The target is a DUF1617 family protein from Paenibacillus; the sequence used here may be only one domain of it. The binder is a minibinder of 83 residues. All structures and binding effects described below were computed from models, and none has been tested at the bench.

Target sequence: MKLYKFELENFIAYLDKLKTDRTDTRHRVKFKGLLTDHYTELLNDANDINLDYVIKDKEGNPIVENGKYTFENDNERLSELNKLYNEEIVIDETDERKAMLLSVKESVINRGPTEFTGTEGDWYVRFCEIVEQIEYKDEQ

Starting binder sequence: SFRLKIMFFLGRVLLQGEASDLEEFEELFRKFVNEAKEETEDEEDKEFGDELLDILEEEIKKGKPIEEIVQALLKRVRQALKE

Structure prediction before any mutation:
Amino acid sequence: MKLYKFELENFIAYLDKLKTDRTDTRHRVKFKGLLTDHYTELLNDANDINLDYVIKDKEGNPIVENGKYTFENDNERLSELNKLYNEEIVIDETDERKAMLLSVKESVINRGPTEFTGTEGDWYVRFCEIVEQIEYKDEQ
Amino acid sequence: SFRLKIMFFLGRVLLQGEASDLEEFEELFRKFVNEAKEETEDEEDKEFGDELLDILEEEIKKGKPIEEIVQALLKRVRQALKE
Repeated sequence: MKLYKFELENFIAYLDKLKTDRTDTRHRVKFKGLLTDHYTELLNDANDINLDYVIKDKEGNPIVENGKYTFENDNERLSELNKLYNEEIVIDETDERKAMLLSVKESVINRGPTEFTGTEGDWYVRFCEIVEQIEYKDEQ
Repeated sequence: SFRLKIMFFLGRVLLQGEASDLEEFEELFRKFVNEAKEETEDEEDKEFGDELLDILEEEIKKGKPIEEIVQALLKRVRQALKE
């Protein structure tokens, strides 16, 4: 299954809203761990992009103004960050992961809040689209 | 979870640049951590929140900019997520 890196925070937060039994909870926590690893990598990659654009002094130290770094080529920096956010994450649907992913699919669709406000409903529909990509031969 | 909420806050500061200066960052982070401490019943989470506020104070005393403070805080949060 595939999702965008900018969707990670909201999806992880949604997983924490699911009401599941002990077995489905173990599967959900394991899946949340996979998403959290990708989120950590996203933060590292974003930091690396920002560091490429930091204005530095003659000794290679970041120039600090008002307690913050200063950046050169800000439009290029923001463009690179936007490209990073719109990269896809692939979670491979392996046989080893079958029980976890089928549990998560059912839980995402059926075990969350039944009422939504603001943009929560739009996110719910999107999370359903993401997990509906999960297909195993026996599910037909 | 408490630790993930802190990571998401720090991530948004890093990715979106929400604080305009160090004073605003300190105010926002202290408010966020204290609100998260009020919401949790886990005393270990409350102690962890206090540890992060201590790190914040020490890094500010050293004259560190927001970006370096965020990395120091993220380093501690990442360690906590592996425990």

In the starting model, the binder laid two of its helices against the target. Helix 1 supplied most of the greasy contact. Its F8 sat among the target's E9, I12 and Y39, with M7 also touching Y39. Farther along, L14 and L15 met the target's L43, and R12 formed a salt bridge with the target's E9. Helix 4 and the loop before it covered a second patch. There, binder residues P65, I66 and E67 lay against the target's V64, K68 and Y69, while L74 reached L43 and R78 reached T40 and N44. Between the two patches, the loop after helix 1 ran close to the target's N66 and K68. Each variant below was compared with the parent sequence, meaning the best design found up to that point.

### Variant 1: S20I and I66V

The first variant carried two substitutions, S20I and I66V. Predicted binding was stronger than for the starting design, so both changes entered the parent sequence. S20, in the loop after helix 1, had only grazed the target's N66 and K68, and I20 still made just light contact with K68. At the start of helix 4, V66 kept the backbone hydrogen bond to the target's G67 but gave up the side chain's contact with K68. Nearby, binder L15 gained contact with L42, and L22 with G67. These small shifts do not show which substitution helped.

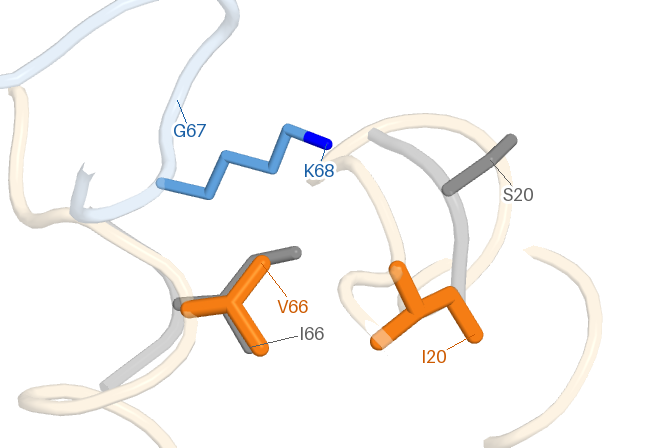
S20I and I66V near the target's G67 and K68, with the old side chains in gray, the new ones in orange and the target's residues in blue. Only one of the repeated predictions is pictured each time, with dashes for its possible hydrogen bonds; the text goes by what most predictions agree on, which may be fewer bonds.

### Variant 2: A19W and P65V

Next came A19W, in the loop after helix 1, together with P65V, in the loop before helix 4. The pair was predicted to diminish binding, and the parent sequence stayed as it was. W19 reached the target's N50 and F71, which A19 had not touched, and its backbone bonded to K68. V65 kept V64 and Y69 but exchanged K68 for G67. Meanwhile, the hydrogen bond from binder E68 to the target's Y69 disappeared. That loss may have contributed, though the two substitutions cannot be told apart.

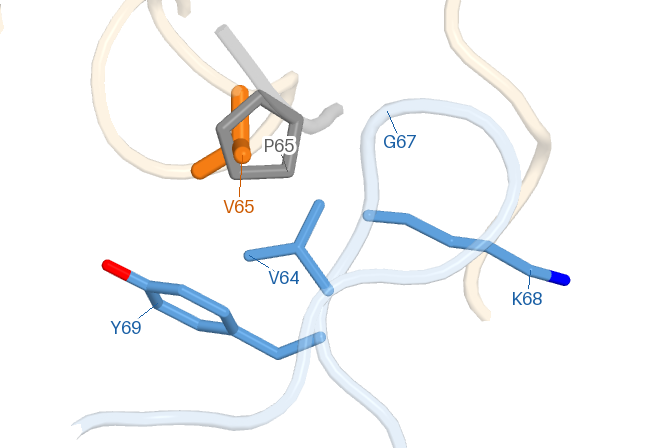
P65V beside the target's V64, G67, K68 and Y69.

### Variant 3: F8L and L15A

F8L and L15A both trimmed greasy side chains on helix 1. Predicted binding was far weaker, and neither substitution was kept. In the parent sequence, F8 touched the target's E9, I12 and Y39, while L15 touched Y39, L42, L43 and Y85. The model could not place this variant reliably on the target, so its new contacts cannot be read. A likely reason is the loss of buried greasy surface at two positions together.

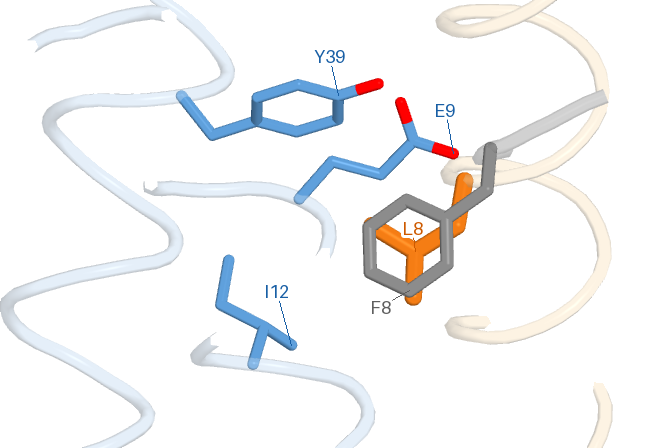
F8L, with the target's E9, I12 and Y39.

### Variant 4: F8Y and P65L

This variant joined F8Y on helix 1 to P65L in the loop before helix 4. By the score it was far inferior, and the parent sequence was retained. Y8 differs from F8 by a single added hydroxyl group, while L65 replaced a rigid proline that had rested on V64, K68 and Y69. Once more the modelled placement was unreliable. From this result alone, the damage could have come from either position.

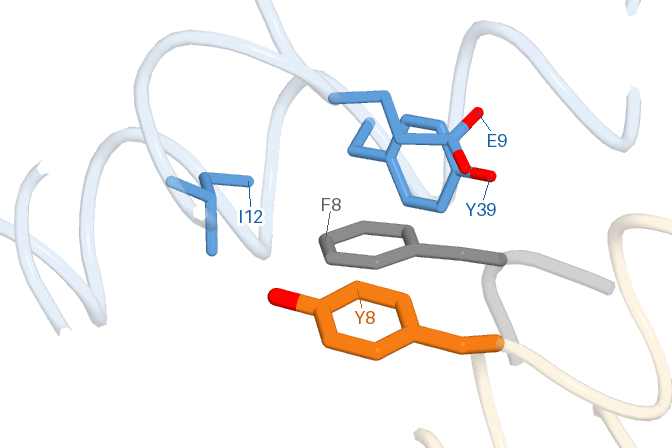
F8Y from the paired variant, with the target's E9, I12 and Y39.

### Variant 5: F8Y

Here F8Y was made alone. It was predicted to diminish binding greatly, so F8 stayed, and the result showed that this one substitution was enough to do large harm. Y8 still touched E9, I12 and Y39, just as F8 had. Elsewhere, the backbone hydrogen bond from binder S1 to the target's D16 was lost, as was L4's contact with I12. One plausible inference is that the added polar group was poorly accommodated in a mostly greasy spot.

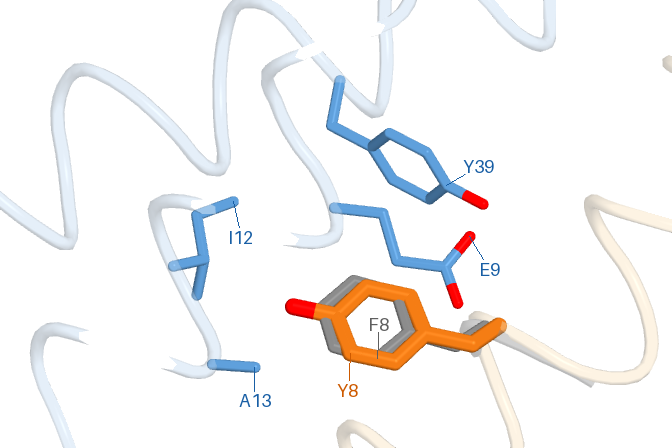
F8Y made alone, with the target's E9, I12, A13 and Y39.

### Variant 6: L14K

L14K put a positive charge near the end of helix 1. Predicted binding was weaker, and L14 remained in the parent sequence. L14 had made only slight contact with the target's L43, N47 and N50. K14 touched L43 and N47 more fully and added a hydrogen bond to N47, so the contacts alone would have suggested a gain. The cost of drawing a charged group out of water may have outweighed them.

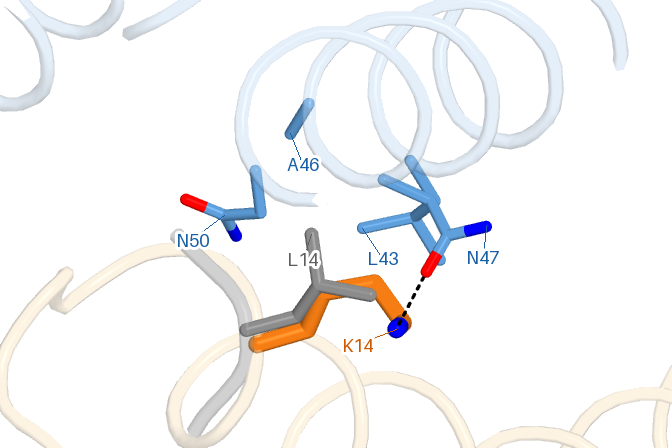
L14K among the target's L43, A46, N47 and N50.

### Variant 7: G11D and L74Q

G11D added a charged side chain on helix 1, and L74Q made a greasy position on helix 4 polar. The pair proved far inferior by the score and was dropped. G11 had sat lightly against the target's Y39 and L43, and L74 had rested on L43. No dependable placement emerged for the variant. Both changes brought polarity toward L43, which may have hurt, but their effects were not separated.

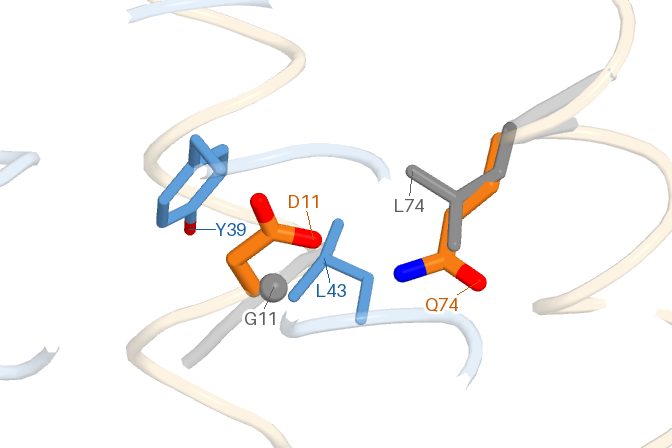
G11D and L74Q near the target's Y39 and L43, with the variant laid onto the earlier design's pose.

### Variant 8: L15N and R78A

L15N, on helix 1, was combined with R78A, on helix 4. Predicted binding fell by a large margin, and the parent sequence did not change. L15 had touched Y39, L42, L43 and Y85, whereas N15 kept only Y85, to which it also formed a hydrogen bond. R78 had rested on T40, and A78 hardly reached it. Losing greasy contact at position 15 is a reasonable suspect, although the shortened residue 78 may have added to the harm.

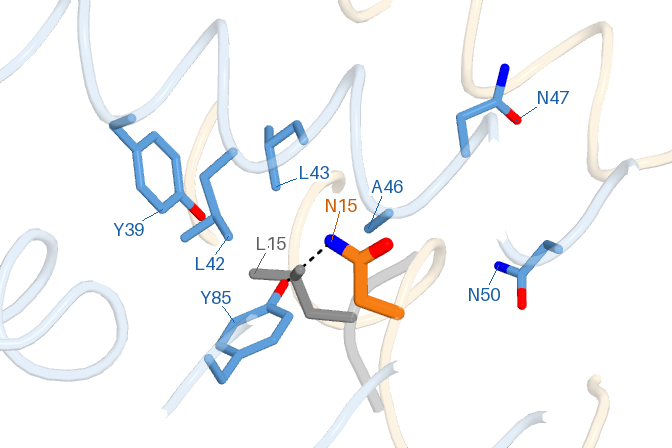
L15N, with the target's Y39, L42, L43, A46, N47, N50 and Y85.

### Variant 9: L14I

L14I exchanged one greasy side chain for another of the same size but different shape. The variant was superior by the score, and I14 joined the parent sequence. Where L14 had made only loose contact, I14 settled against the target's A46 and N47, and its backbone formed a hydrogen bond to N50. The better fit of the branched side chain may explain the gain.

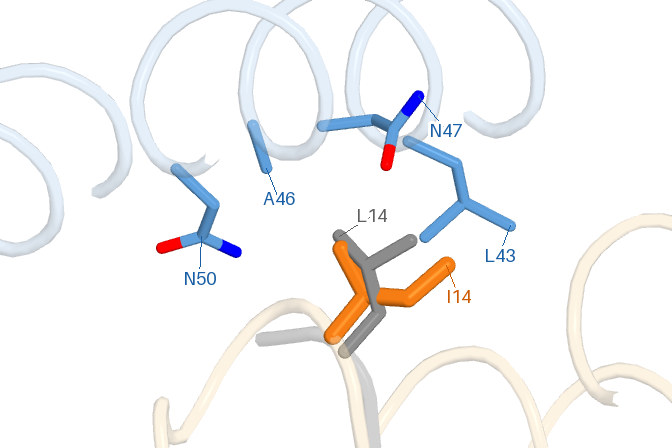
L14I among the target's L43, A46, N47 and N50.

### Variant 10: I14E

I14E placed a negative charge at the same position. It was predicted to weaken binding, so I14 was kept. The side chain of E14 formed a hydrogen bond to the backbone of the target's N47 and touched L43, but contact with A46 and the backbone bond to N50 were gone. Binder A19 also lost its backbone bond to K68, while a few contacts appeared elsewhere. As with K14, a charge here seemed to cost more than its new hydrogen bond returned.

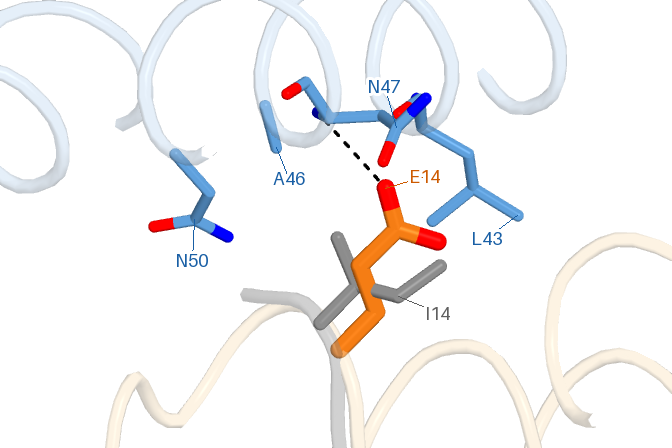
I14E among the target's L43, A46, N47 and N50.

### Variant 11: E18F and E38A

E18F, in the loop after helix 1, was paired with E38A, on helix 2. Predicted binding was stronger, and both substitutions were carried forward. E18 had made no lasting contact with the target. F18 lay against N50 and F71, and its backbone bonded to K68, taking over from A19. Position 38 touched nothing on the target before or after. The new aromatic contact is therefore the likelier source of the gain, but E38A was never tested alone.

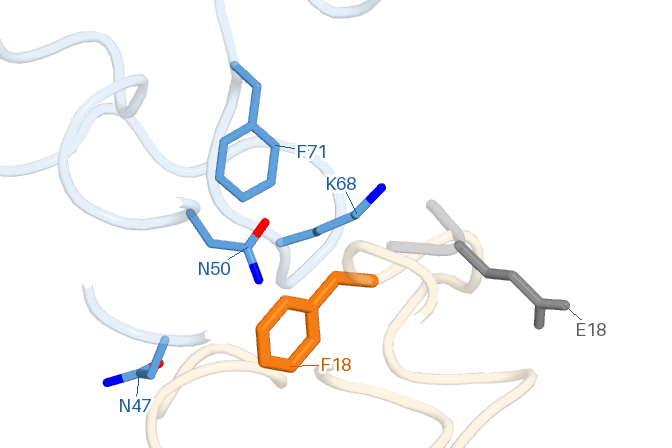
E18F, with the target's N47, N50, K68 and F71.

### Variant 12: I14M and F18K

I14M and F18K altered two positions that had changed earlier. The result was inferior by the score, and the parent sequence held. M14 touched L43 and N47 but gave up A46 and the backbone bond to N50. K18 lost every steady contact, including those with N50 and F71. Both losses fit the weaker prediction, and their shares are unknown.

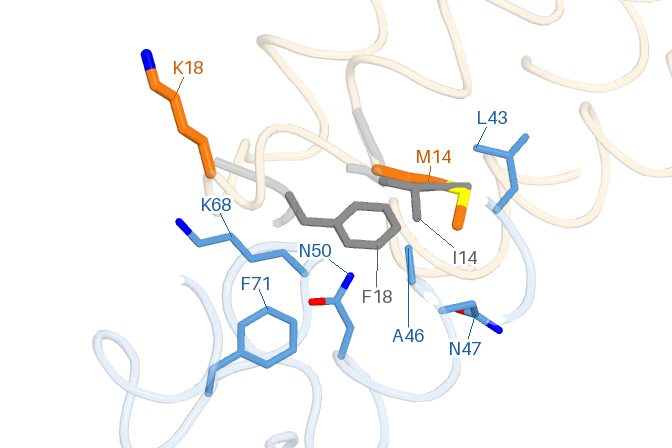
I14M and F18K, with the target's L43, A46, N47, N50, K68 and F71.

### Variant 13: L4Y and I14W

L4Y and I14W each introduced a large aromatic side chain on helix 1. Predicted binding was much weaker, and both were set aside. Y4 gained contacts with K32 and T36, including a hydrogen bond to T36. W14 touched L43 and N47 and bonded to the backbone of L43, but lost A46 and the backbone bond to N50. F18 also let go of N50. The many new contacts do not account for so large a drop; crowding from the added bulk is one possibility.

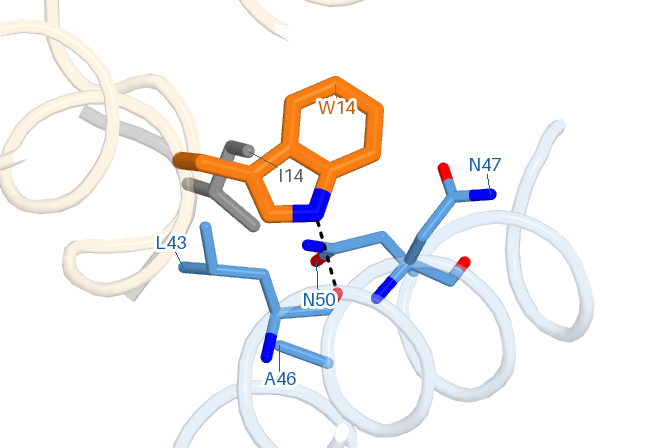
I14W among the target's L43, A46, N47 and N50.

### Variant 14: L28R and R78I

L28R, on helix 2, was tested with R78I, on helix 4. Predicted binding was essentially unchanged, and the parent sequence was kept. Position 28 made no steady contact in either form. I78 still touched T40 but lost R78's hydrogen bond to N44. That bond may therefore matter little, unless the two substitutions offset each other.

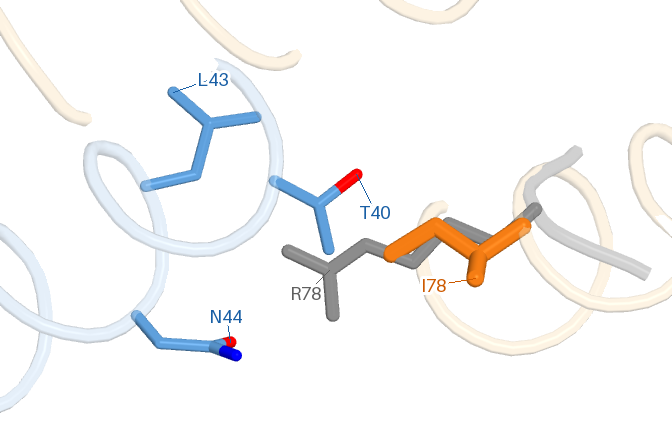
R78I, with the target's T40, L43 and N44.

### Variant 15: F18Y and V66I

F18Y and V66I were both close relatives of the residues they replaced. By the score, the variant was level with the parent sequence, which stayed in place. Y18 exchanged contact with F71 for a hydrogen bond to N47, while keeping N50 and the backbone bond to K68. I66 preserved V66's contact with K68 and its backbone bond to G67. An aromatic ring at position 18 appeared to be tolerated with or without the hydroxyl group.

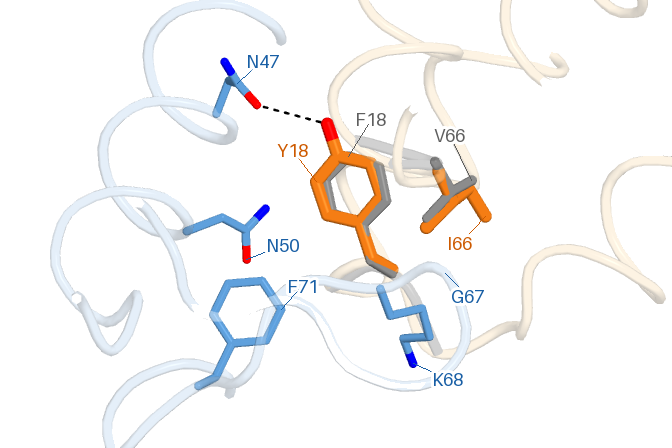
F18Y and V66I, with the target's N47, N50, G67, K68 and F71.

### Variant 16: L4M and R12K

L4M and R12K were conservative substitutions on helix 1. The prediction barely moved, and neither was adopted. M4 touched T36 instead of I12, and K12 maintained the salt bridge to E9. Keeping the positive charge at position 12 probably helps to explain the steady result.

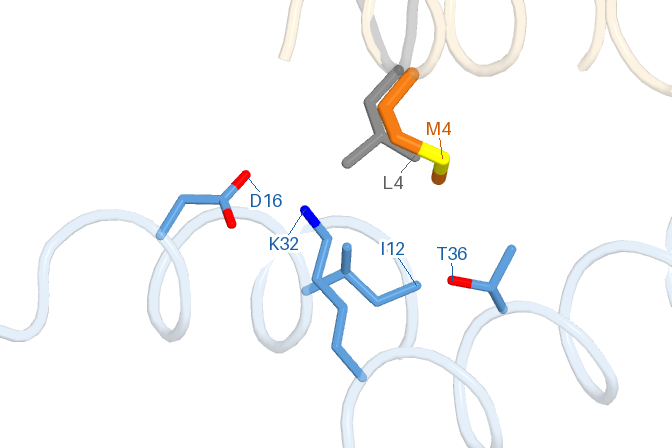
L4M, with the target's I12, D16, K32 and T36.

### Variant 17: R3K

R3K replaced one positive side chain on helix 1 with another. Predicted binding was about the same, and R3 was retained. Neither residue had steady contact with the target, which fits the lack of effect. L4's contact with I12 disappeared without any evident penalty.

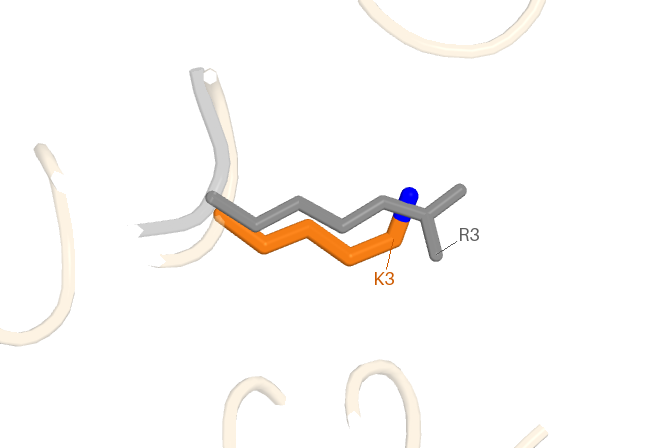
R3K, with no target residue close enough to be drawn.

### The final design

The best design was the parent sequence formed by variant 11. It carried S20I, I66V, L14I, E18F and E38A, and its predicted binding was far stronger than that of the starting design.

Final binder sequence: SFRLKIMFFLGRVILQGFAIDLEEFEELFRKFVNEAKAETEDEEDKEFGDELLDILEEEIKKGKPVEEIVQALLKRVRQALKE

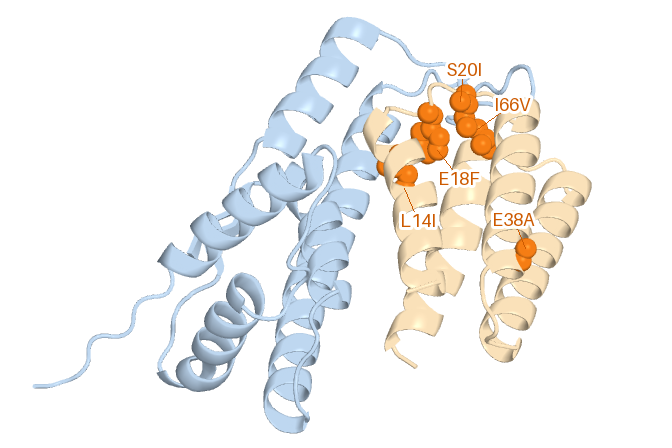
The whole final complex, with the target in pale blue, the binder in pale orange and the side chains that differ from the start as orange spheres.

### What this target wants from a binder

The predictions favor a greasy helix 1 set against the target's I12, Y39, L43 and Y85. Position 8 is the clearest case: phenylalanine is preferred, and even tyrosine was predicted to be very harmful by itself. Leucine at position 15 also looks important, since both variants that replaced it fell sharply, though each carried a second substitution.

Position 14, facing A46, N47 and N50, favors a mid-sized, branched greasy side chain. Isoleucine surpassed leucine, while lysine and glutamate each weakened predicted binding despite forming hydrogen bonds. Methionine and tryptophan also fared worse there, but only in paired variants.

Position 18 favors an aromatic side chain near N50 and F71. Phenylalanine and tyrosine scored alike, and lysine lost the contact, with the caution that every test there was paired. Position 12 favors a positive charge opposite the target's E9, where arginine and lysine both kept the salt bridge.

On the helix 4 side, valine and isoleucine at position 66 both kept the backbone bond to G67. Proline at 65 and leucine at 74 are sensible to keep, although the evidence against replacing them came only from pairs. Position 78 seems more forgiving, at least toward isoleucine.

What to avoid is polarity or charge in the greasy core, and added bulk justified only by a longer list of contacts. Several variants gained hydrogen bonds or touched more of the target and were still predicted to bind less well.